The target is a TlpA family protein disulfide reductase from Gammaproteobacteria.

Target sequence: MNKRQFLKCNIAAAACGAGLTALSPSALGQSGKKYGIEGQPAPEIKLDYWIDQHGEPTSFSVVESRGKWVFLKCFQNWCPGCHSSGFPTLKAFAEEFHDNPKVAIAGIQTVFEGYRSNTLEDVRKLQQRYELPIIMGHDPGDEKEHLPPITMLNYRTGGTPWLILINPEGQVVFNDFHVNREKLIEFVKEQVT

Starting binder: MTEEEEIKEATKIAKSLIRHFGLTPEEFYEQDAAAMGYGKSQSAYILMKKYDKEEFVEHFNSL

Modelled complex:
């Protein structure tokens, strides 16, 4: 898939708005969009728990990843679509790009339900199970205070699986439950090769 | 967990999501139904197995 085909099919408003003023698209467009923040600046994700590909403590910053394409995949251990589609997509993307200095990748467990089945320990188990050579985080929300995970709040994620593509300028150019994996990889490869 | 307990928990989660996104129950139903088996929320799935759209809307409007 070439750049124009991918943009026409999957990324429209965000790419066009990248050069706009300091006004956030989220302030202007929130009434017309139910999930996601396409065309808006990607917020930071502050989590207490990040692990590298070896399961060792690390850090990850969306804001510090400017200059790179950033691919984020939100999941929950109990989520059937995460296992059947989400992790295979993340694995394929990571195999192409985990060693590319122009691309940053993270998987994030965004816990908004099933709190006993979406635990911090599951993040490492899933990383090992799917052989994911990437940073992964745990975003537990707050069950008692009825607060969604911070990623879900700030990115308006619709649930899981959810994917987010951020351009080097820090704008969310695509977010949805599903993507054509082949077209996504072709698009990003053209941008970073 | 019993069906009654599952419905009660799923209702709490869905109500929180509907509120957080500023949606109507109908809008929430329509957006989740479009997930087409990719599973955007197990809580929504549990409720949609029990309720059709009109029943879903009535369920949340009665809370």
């Amino acid at each position: 898939m070439n750049k124009r085909q991918f943009l026409k099919c999957n990324i429209a408003a965000a790419a066009c708005g990248a050069g706009l003023t300091a006004l956030s698209p989220s302030a202007l467009g929130q009434s017309g969009k139910k999930y996601g923040i396409e065309g808006q600046p990607a917020p930071e994700i502050k989590l207490d728990y990040w692990i590298d590909q070896h399961g060792e403590p690390t850090s990850f910053s969306v804001v510090e990843s400017r200059g790179k394409w950033v691919f984020l995949k939100c999941f929950q251990n109990w989520c059937p679509g995460c296992h059947s589609s989400g992790f295979p997509t993340l694995k394929a993307f990571a195999e192409e790009f985990h060693d590319n200095p122009k691309v940053a990748i993270a998987g994030i467990q965004t816990v908004f339900e099933g709190y006993r089945s979406n635990t911090l320990e599951d993040v490492r188990k899933l990383q090992q199970r799917y052989e994911l050579p990437i940073i992964m985080g745990h975003d537990p929300g707050d069950e008692k205070e009825h607060l969604p995970p911070i990623t879900m709040l700030n990115y308006r994620t619709g649930g899981t699986p959810w994917l987010i593509l951020i351009n080097p300028e820090g704008q969310v150019v695509f977010n949805d439950f599903h993507v054509n994996r082949e077209k996504l990889i072709e698009f990003v490869k053209e941008q970073v090769t | 967990m019993t069906e009654e307990e599952e419905i009660k928990e799923a209702t709490k989660i869905a109500k929180s999501l509907i509120r957080h996104f500023g949606l109507t129950p109908e809008e929430f139903y329509e957006q989740d139904a479009a997930a087409m088996g990719y599973g955007k929320s197990q809580s929504a799935y549990i409720l949609m197995k029990k309720y059709d759209k009109e029943e879903f809307v009535e369920h949340f409007n009665s809370l």

All structures and binding effects described here are computed predictions, not laboratory measurements.

## Variant 1: Q31->E + K40->P

Problem: Binder Q31 rests on target K34 and Y35, while loop residue K40 hydrogen-bonds to target Y35 and, backbone to backbone, T160. What do glutamate and proline do?

Solution: Computed binding goes up, making this the running best. The binder shifts, E31 bonds to target K34's backbone, and binder D32 takes over the bond to target Y35. P40 keeps the backbone link and may stiffen the loop.

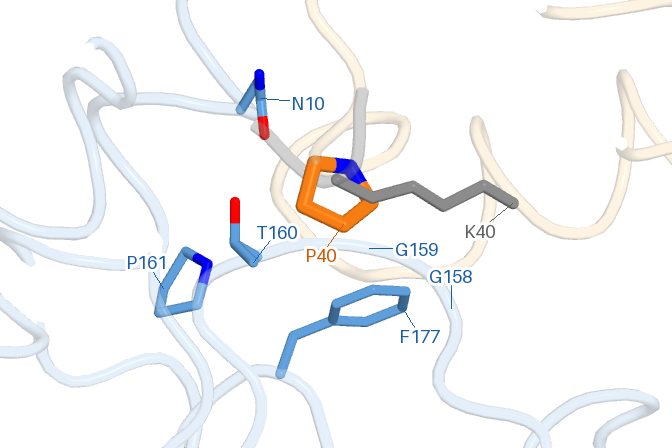
K40->P near target G158, T160 and F177, with the old side chain gray, the new one orange and target residues blue. The close-ups each come from a single predicted structure, whose polar contacts are dashed; some don't hold up in repeat predictions, and the text doesn't count them.

## Variant 2: M36->T + P40->N + S41->Y

Problem: M36 grazes target H178, P40 bonds to target T160, and S41 to target E113. How does rewriting this loop fare?

Solution: It comes out far behind in the prediction and is dropped. No reliable pose emerges; tyrosine may be too bulky for serine's place.

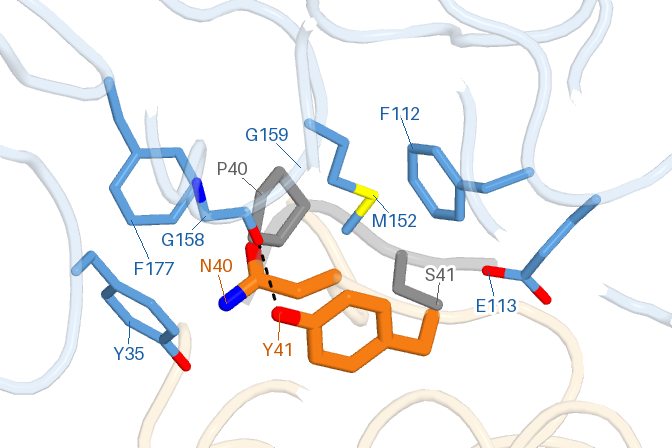
P40->N + S41->Y with target F112, E113 and F177.

## Variant 3: A33->F + M36->F + G39->T

Problem: A33 and G39 lack steady target contacts, and M36 only grazes the surface. Do such positions matter?

Solution: Computed binding goes down sharply. The new residues find no lasting partners, and the binder moves, losing contacts with target K34, Y35 and F177. An altered loop shape could be responsible.

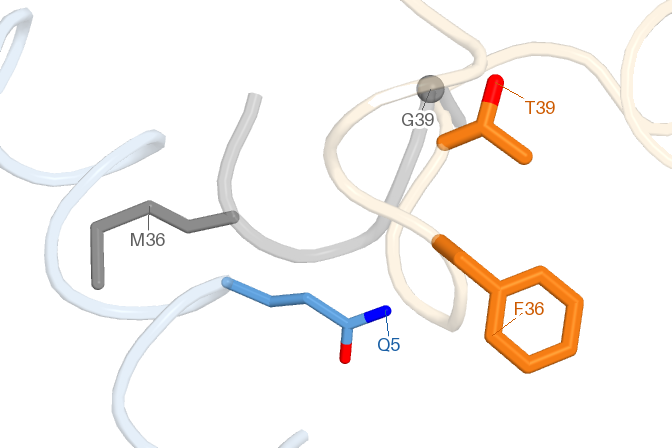
M36->F + G39->T with target Q5.

## Variant 4: D32->N + Y38->K + Q42->R

Problem: D32 bonds to target Y35, Y38 has no steady partner, and Q42 touches target W78, P80 and E113. What does a more positive surface do?

Solution: This variant comes out ahead in the prediction and becomes the running best. In a shifted pose, K38 meets target F177 and H178, and helix 1 adds contacts with target H146 and P148. The extra packing plausibly helps, though no mutation is isolated.

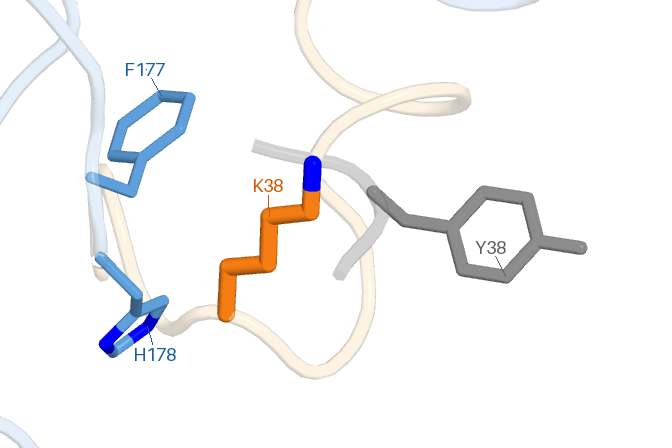
Y38->K with target F177 and H178.

## Variant 5: H20->I + P40->L

Problem: H20, on helix 1, lies against target L147, P148 and L153, and P40 against target F177. Do branched hydrocarbons suit these neighbors?

Solution: Computed binding goes far down, leaving no dependable pose. Shape may count for more here than greasiness.

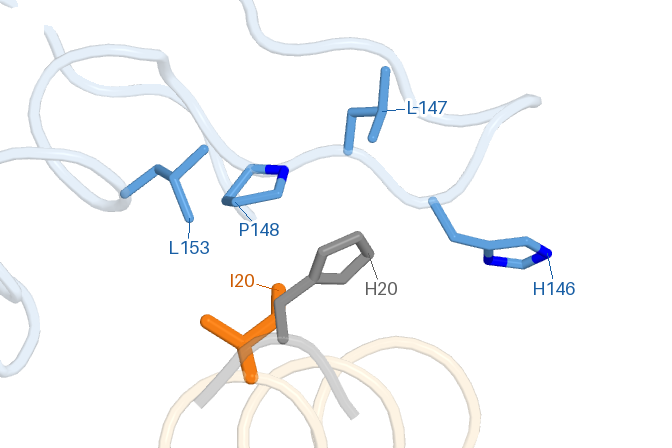
H20->I with target L147, P148 and L153.

## Variant 6: K12->L + R42->Q

Problem: K12 touches target H146, and R42 contacts target W78 and E113. What happens without their charges?

Solution: The variant comes out behind in the prediction. The contacts persist and so offer no explanation, though weaker attraction to acidic target residues is possible.

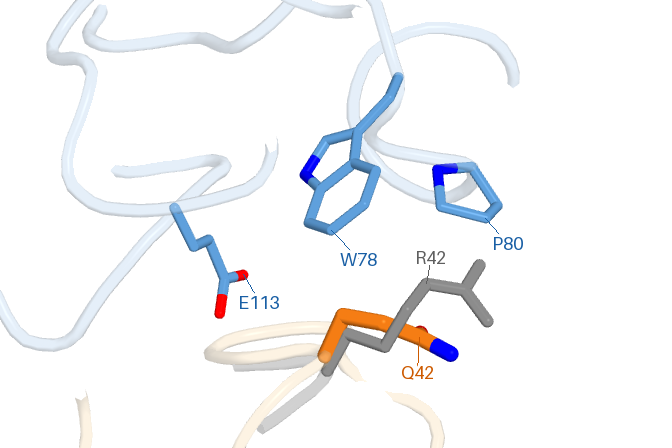
R42->Q with target W78, P80 and E113.

## Variant 7: A35->P + G39->V + P40->K

Problem: A35 and P40 touch target F177; P40 also bonds to target T160, which G39 brushes. What if the loop's proline moves, valine enters and lysine returns?

Solution: Computed binding goes up, and all three mutations join the running best. V39 meets target Y35, K40 pairs backbones with target G158, and the shifted pose lets H20 bond to target M152 and R156. Reshaping the loop seems to reseat helix 1 too.

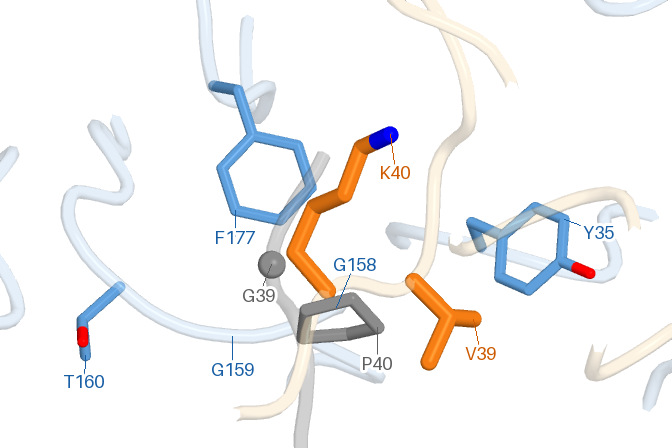
G39->V + P40->K with target Y35, G158 and F177.

## Variant 8: E31->L + R42->F

Problem: E31 lies on target Y35, and R42 on target W78. Do these rings prefer hydrophobic partners?

Solution: The pair lands far behind in the prediction. Without a trustworthy pose, a need for polar side chains here remains a guess.

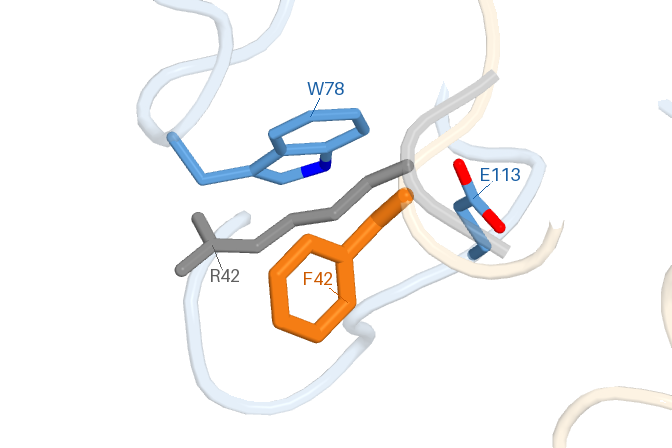
R42->F with target W78 and E113.

## Variant 9: K38->Y + V39->Y + K40->F

Problem: K38 forms a salt bridge with target D176, V39 touches target Y35, and K40 meets target F177. How does an aromatic loop compare?

Solution: Computed binding goes down steeply, with no convincing pose. The salt bridge becomes impossible, and three adjacent rings may crowd the loop.

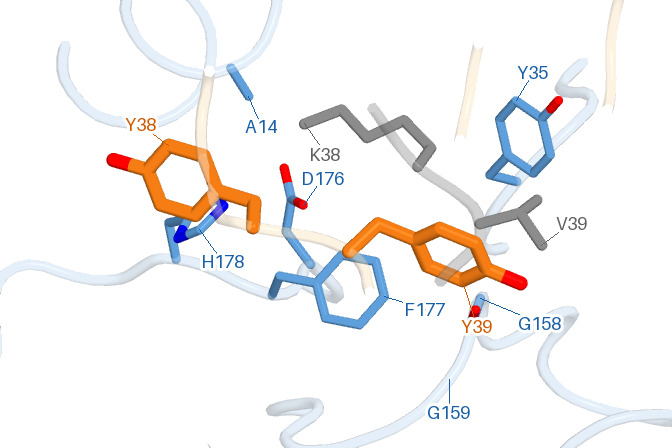
K38->Y + V39->Y, overlaid on the earlier pose, with target Y35, D176 and F177.

## Variant 10: I13->V + F21->Y + G22->P

Problem: I13 touches target E113 and H146, F21 sits among target Y35, R156 and T157, and G22 skims target K34. What follows from two conservative swaps and a proline?

Solution: The prediction puts this variant far behind. Y21 gains hydrogen bonds, but H20 loses its own and V13 hardly reaches the target. Proline may distort the end of helix 1.

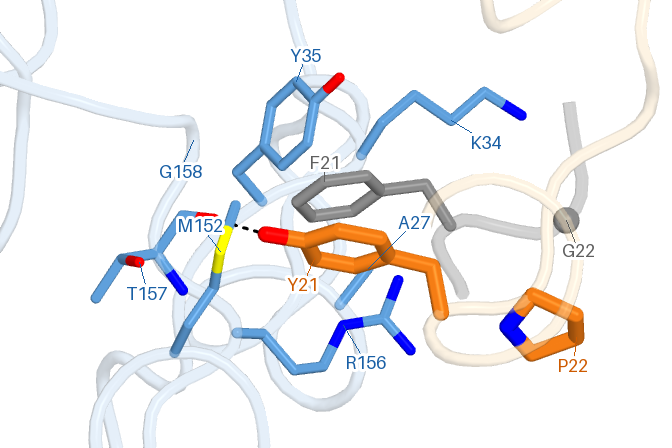
F21->Y + G22->P with target Y35, M152, R156 and T157.

## Variant 11: I13->H + P35->Y

Problem: I13 packs against target E113 and H146, while P35 brushes target H178. Is there room for aromatic rings?

Solution: Computed binding goes down heavily. Poor fit is conceivable, but the pose is too uncertain to show a cause.

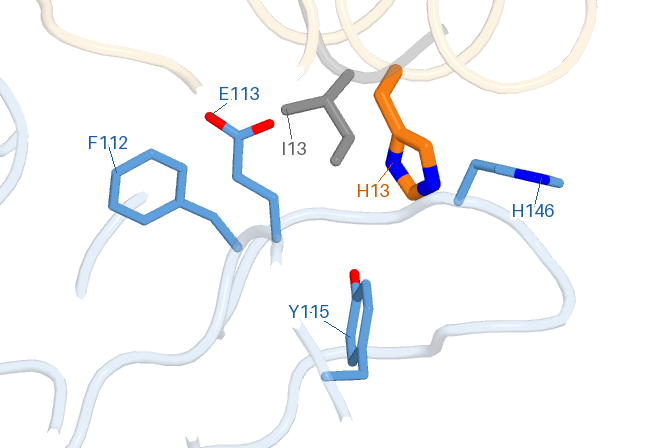
I13->H with target F112, E113 and H146.

## Variant 12: K12->E + K40->Y + I46->Y

Problem: K12 touches target H146, K40 bonds to target G158, and I46 has no steady target contact. What do an acid and two tyrosines bring?

Solution: They come out far behind in the prediction. Y40 trades the backbone bond for contact with target W78 and P80, and E9 releases target H146. Both loop and helix appear to lose anchors.

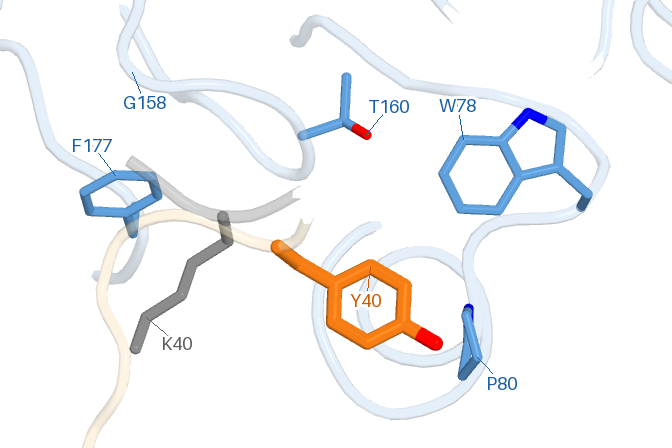
K40->Y with target W78, P80, G158 and F177.

## Variant 13: I13->S + H20->W + K40->N

Problem: I13 touches target E113 and H146, H20 bonds to target M152 and R156, and K40 to target G158. Can these side chains change size?

Solution: Down goes computed binding, by a wide margin. W20 still packs but lacks histidine's bonds, N40 switches to target T160, and helix 1 loses its bonds to target H146, suggesting a poorly seated helix.

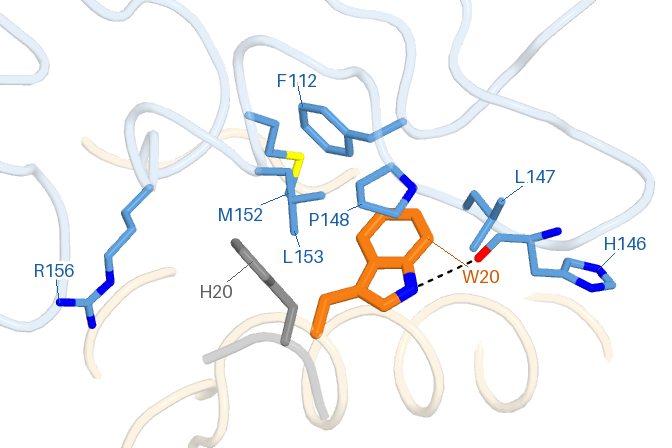
H20->W with target P148, M152 and R156.

## Variant 14: E9->I + E31->K + V39->Y

Problem: E9 hydrogen-bonds to target H146, while E31 and V39 share target Y35. What comes of replacing both acids and enlarging the valine?

Solution: This falls far behind in the prediction, without a credible pose. The lost hydrogen bond or crowding around target Y35 could contribute.

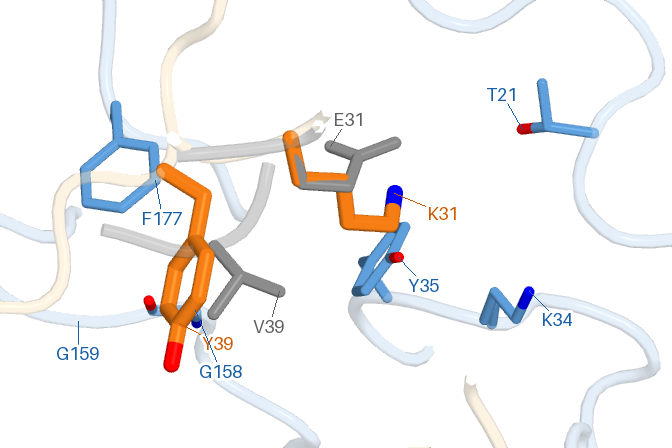
E31->K + V39->Y, overlaid on the earlier pose, with target K34, Y35 and F177.

## Variant 15: H20->Y + V39->R

Problem: H20 nestles against target P148, M152 and L153, and V39 against target Y35. How do longer hydrogen-bond donors perform?

Solution: Computed binding goes down greatly. Both newcomers form hydrogen bonds, but the pose shifts, separating position 20 from target P148 and binder L17 from target M152. Added bonds apparently cannot offset the changed fit.

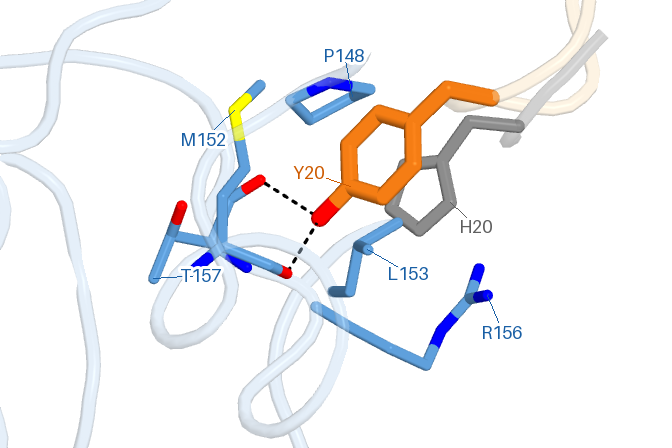
H20->Y with target P148, M152, L153 and T157.

## Variant 16: I13->F + K38->Y + R42->S

Problem: I13 touches target E113 and H146, K38 pairs with target D176, and R42 rests on target W78. What do two rings and a serine change?

Solution: The variant comes out far behind in the prediction. Y38 cannot form the salt bridge, and E9 and K12 leave target H146 for salt bridges with target R116 and E143. Bulky F13 may displace helix 1.

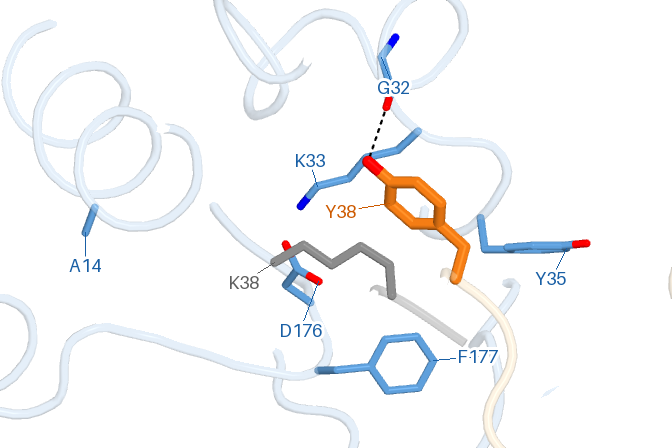
K38->Y with target K33, Y35 and D176.

## What the predictions favor

Variant 7 is the overall best, far ahead of the start in predicted binding and with a confidently modelled interface. It carries Q31->E + D32->N + A35->P + Y38->K + G39->V + Q42->R.

Final binder: MTEEEEIKEATKIAKSLIRHFGLTPEEFYEENAAPMGKVKSRSAYILMKKYDKEEFVEHFNSL

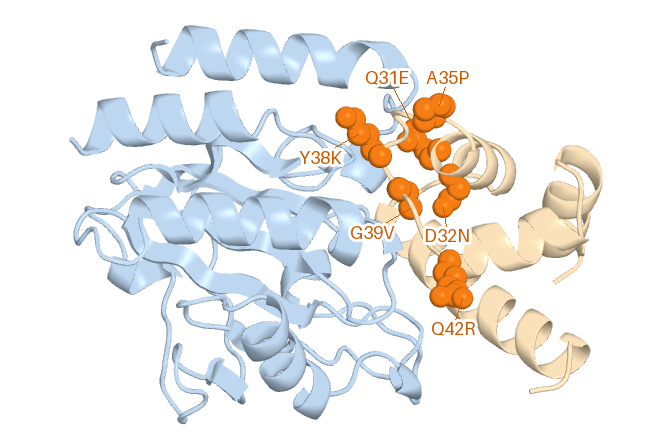
The final complex, with the target pale blue, the binder pale orange and side chains that differ from the start as orange spheres.

Mutations always come in groups here, so individual preferences are inferences. On helix 1, the predictions favor polar E9, K12 and S16 around target H146, a medium hydrophobic residue at 13, and hydrophobic L17 and F21. Histidine suits position 20, where it both packs and bonds to target M152's backbone.

Elsewhere, they favor acidic E27 opposite target K34, basic K38 opposite target D176, and E31 and compact V39 against target Y35. Lysine or proline at 40 preserves backbone pairing with the target, while R42 covers target W78 and joins S43 in bonding to target E113.

They disfavor replacing I13 or H20, stripping interface charges, and adding bulky rings: every variant that introduces an aromatic side chain comes out far behind in the prediction.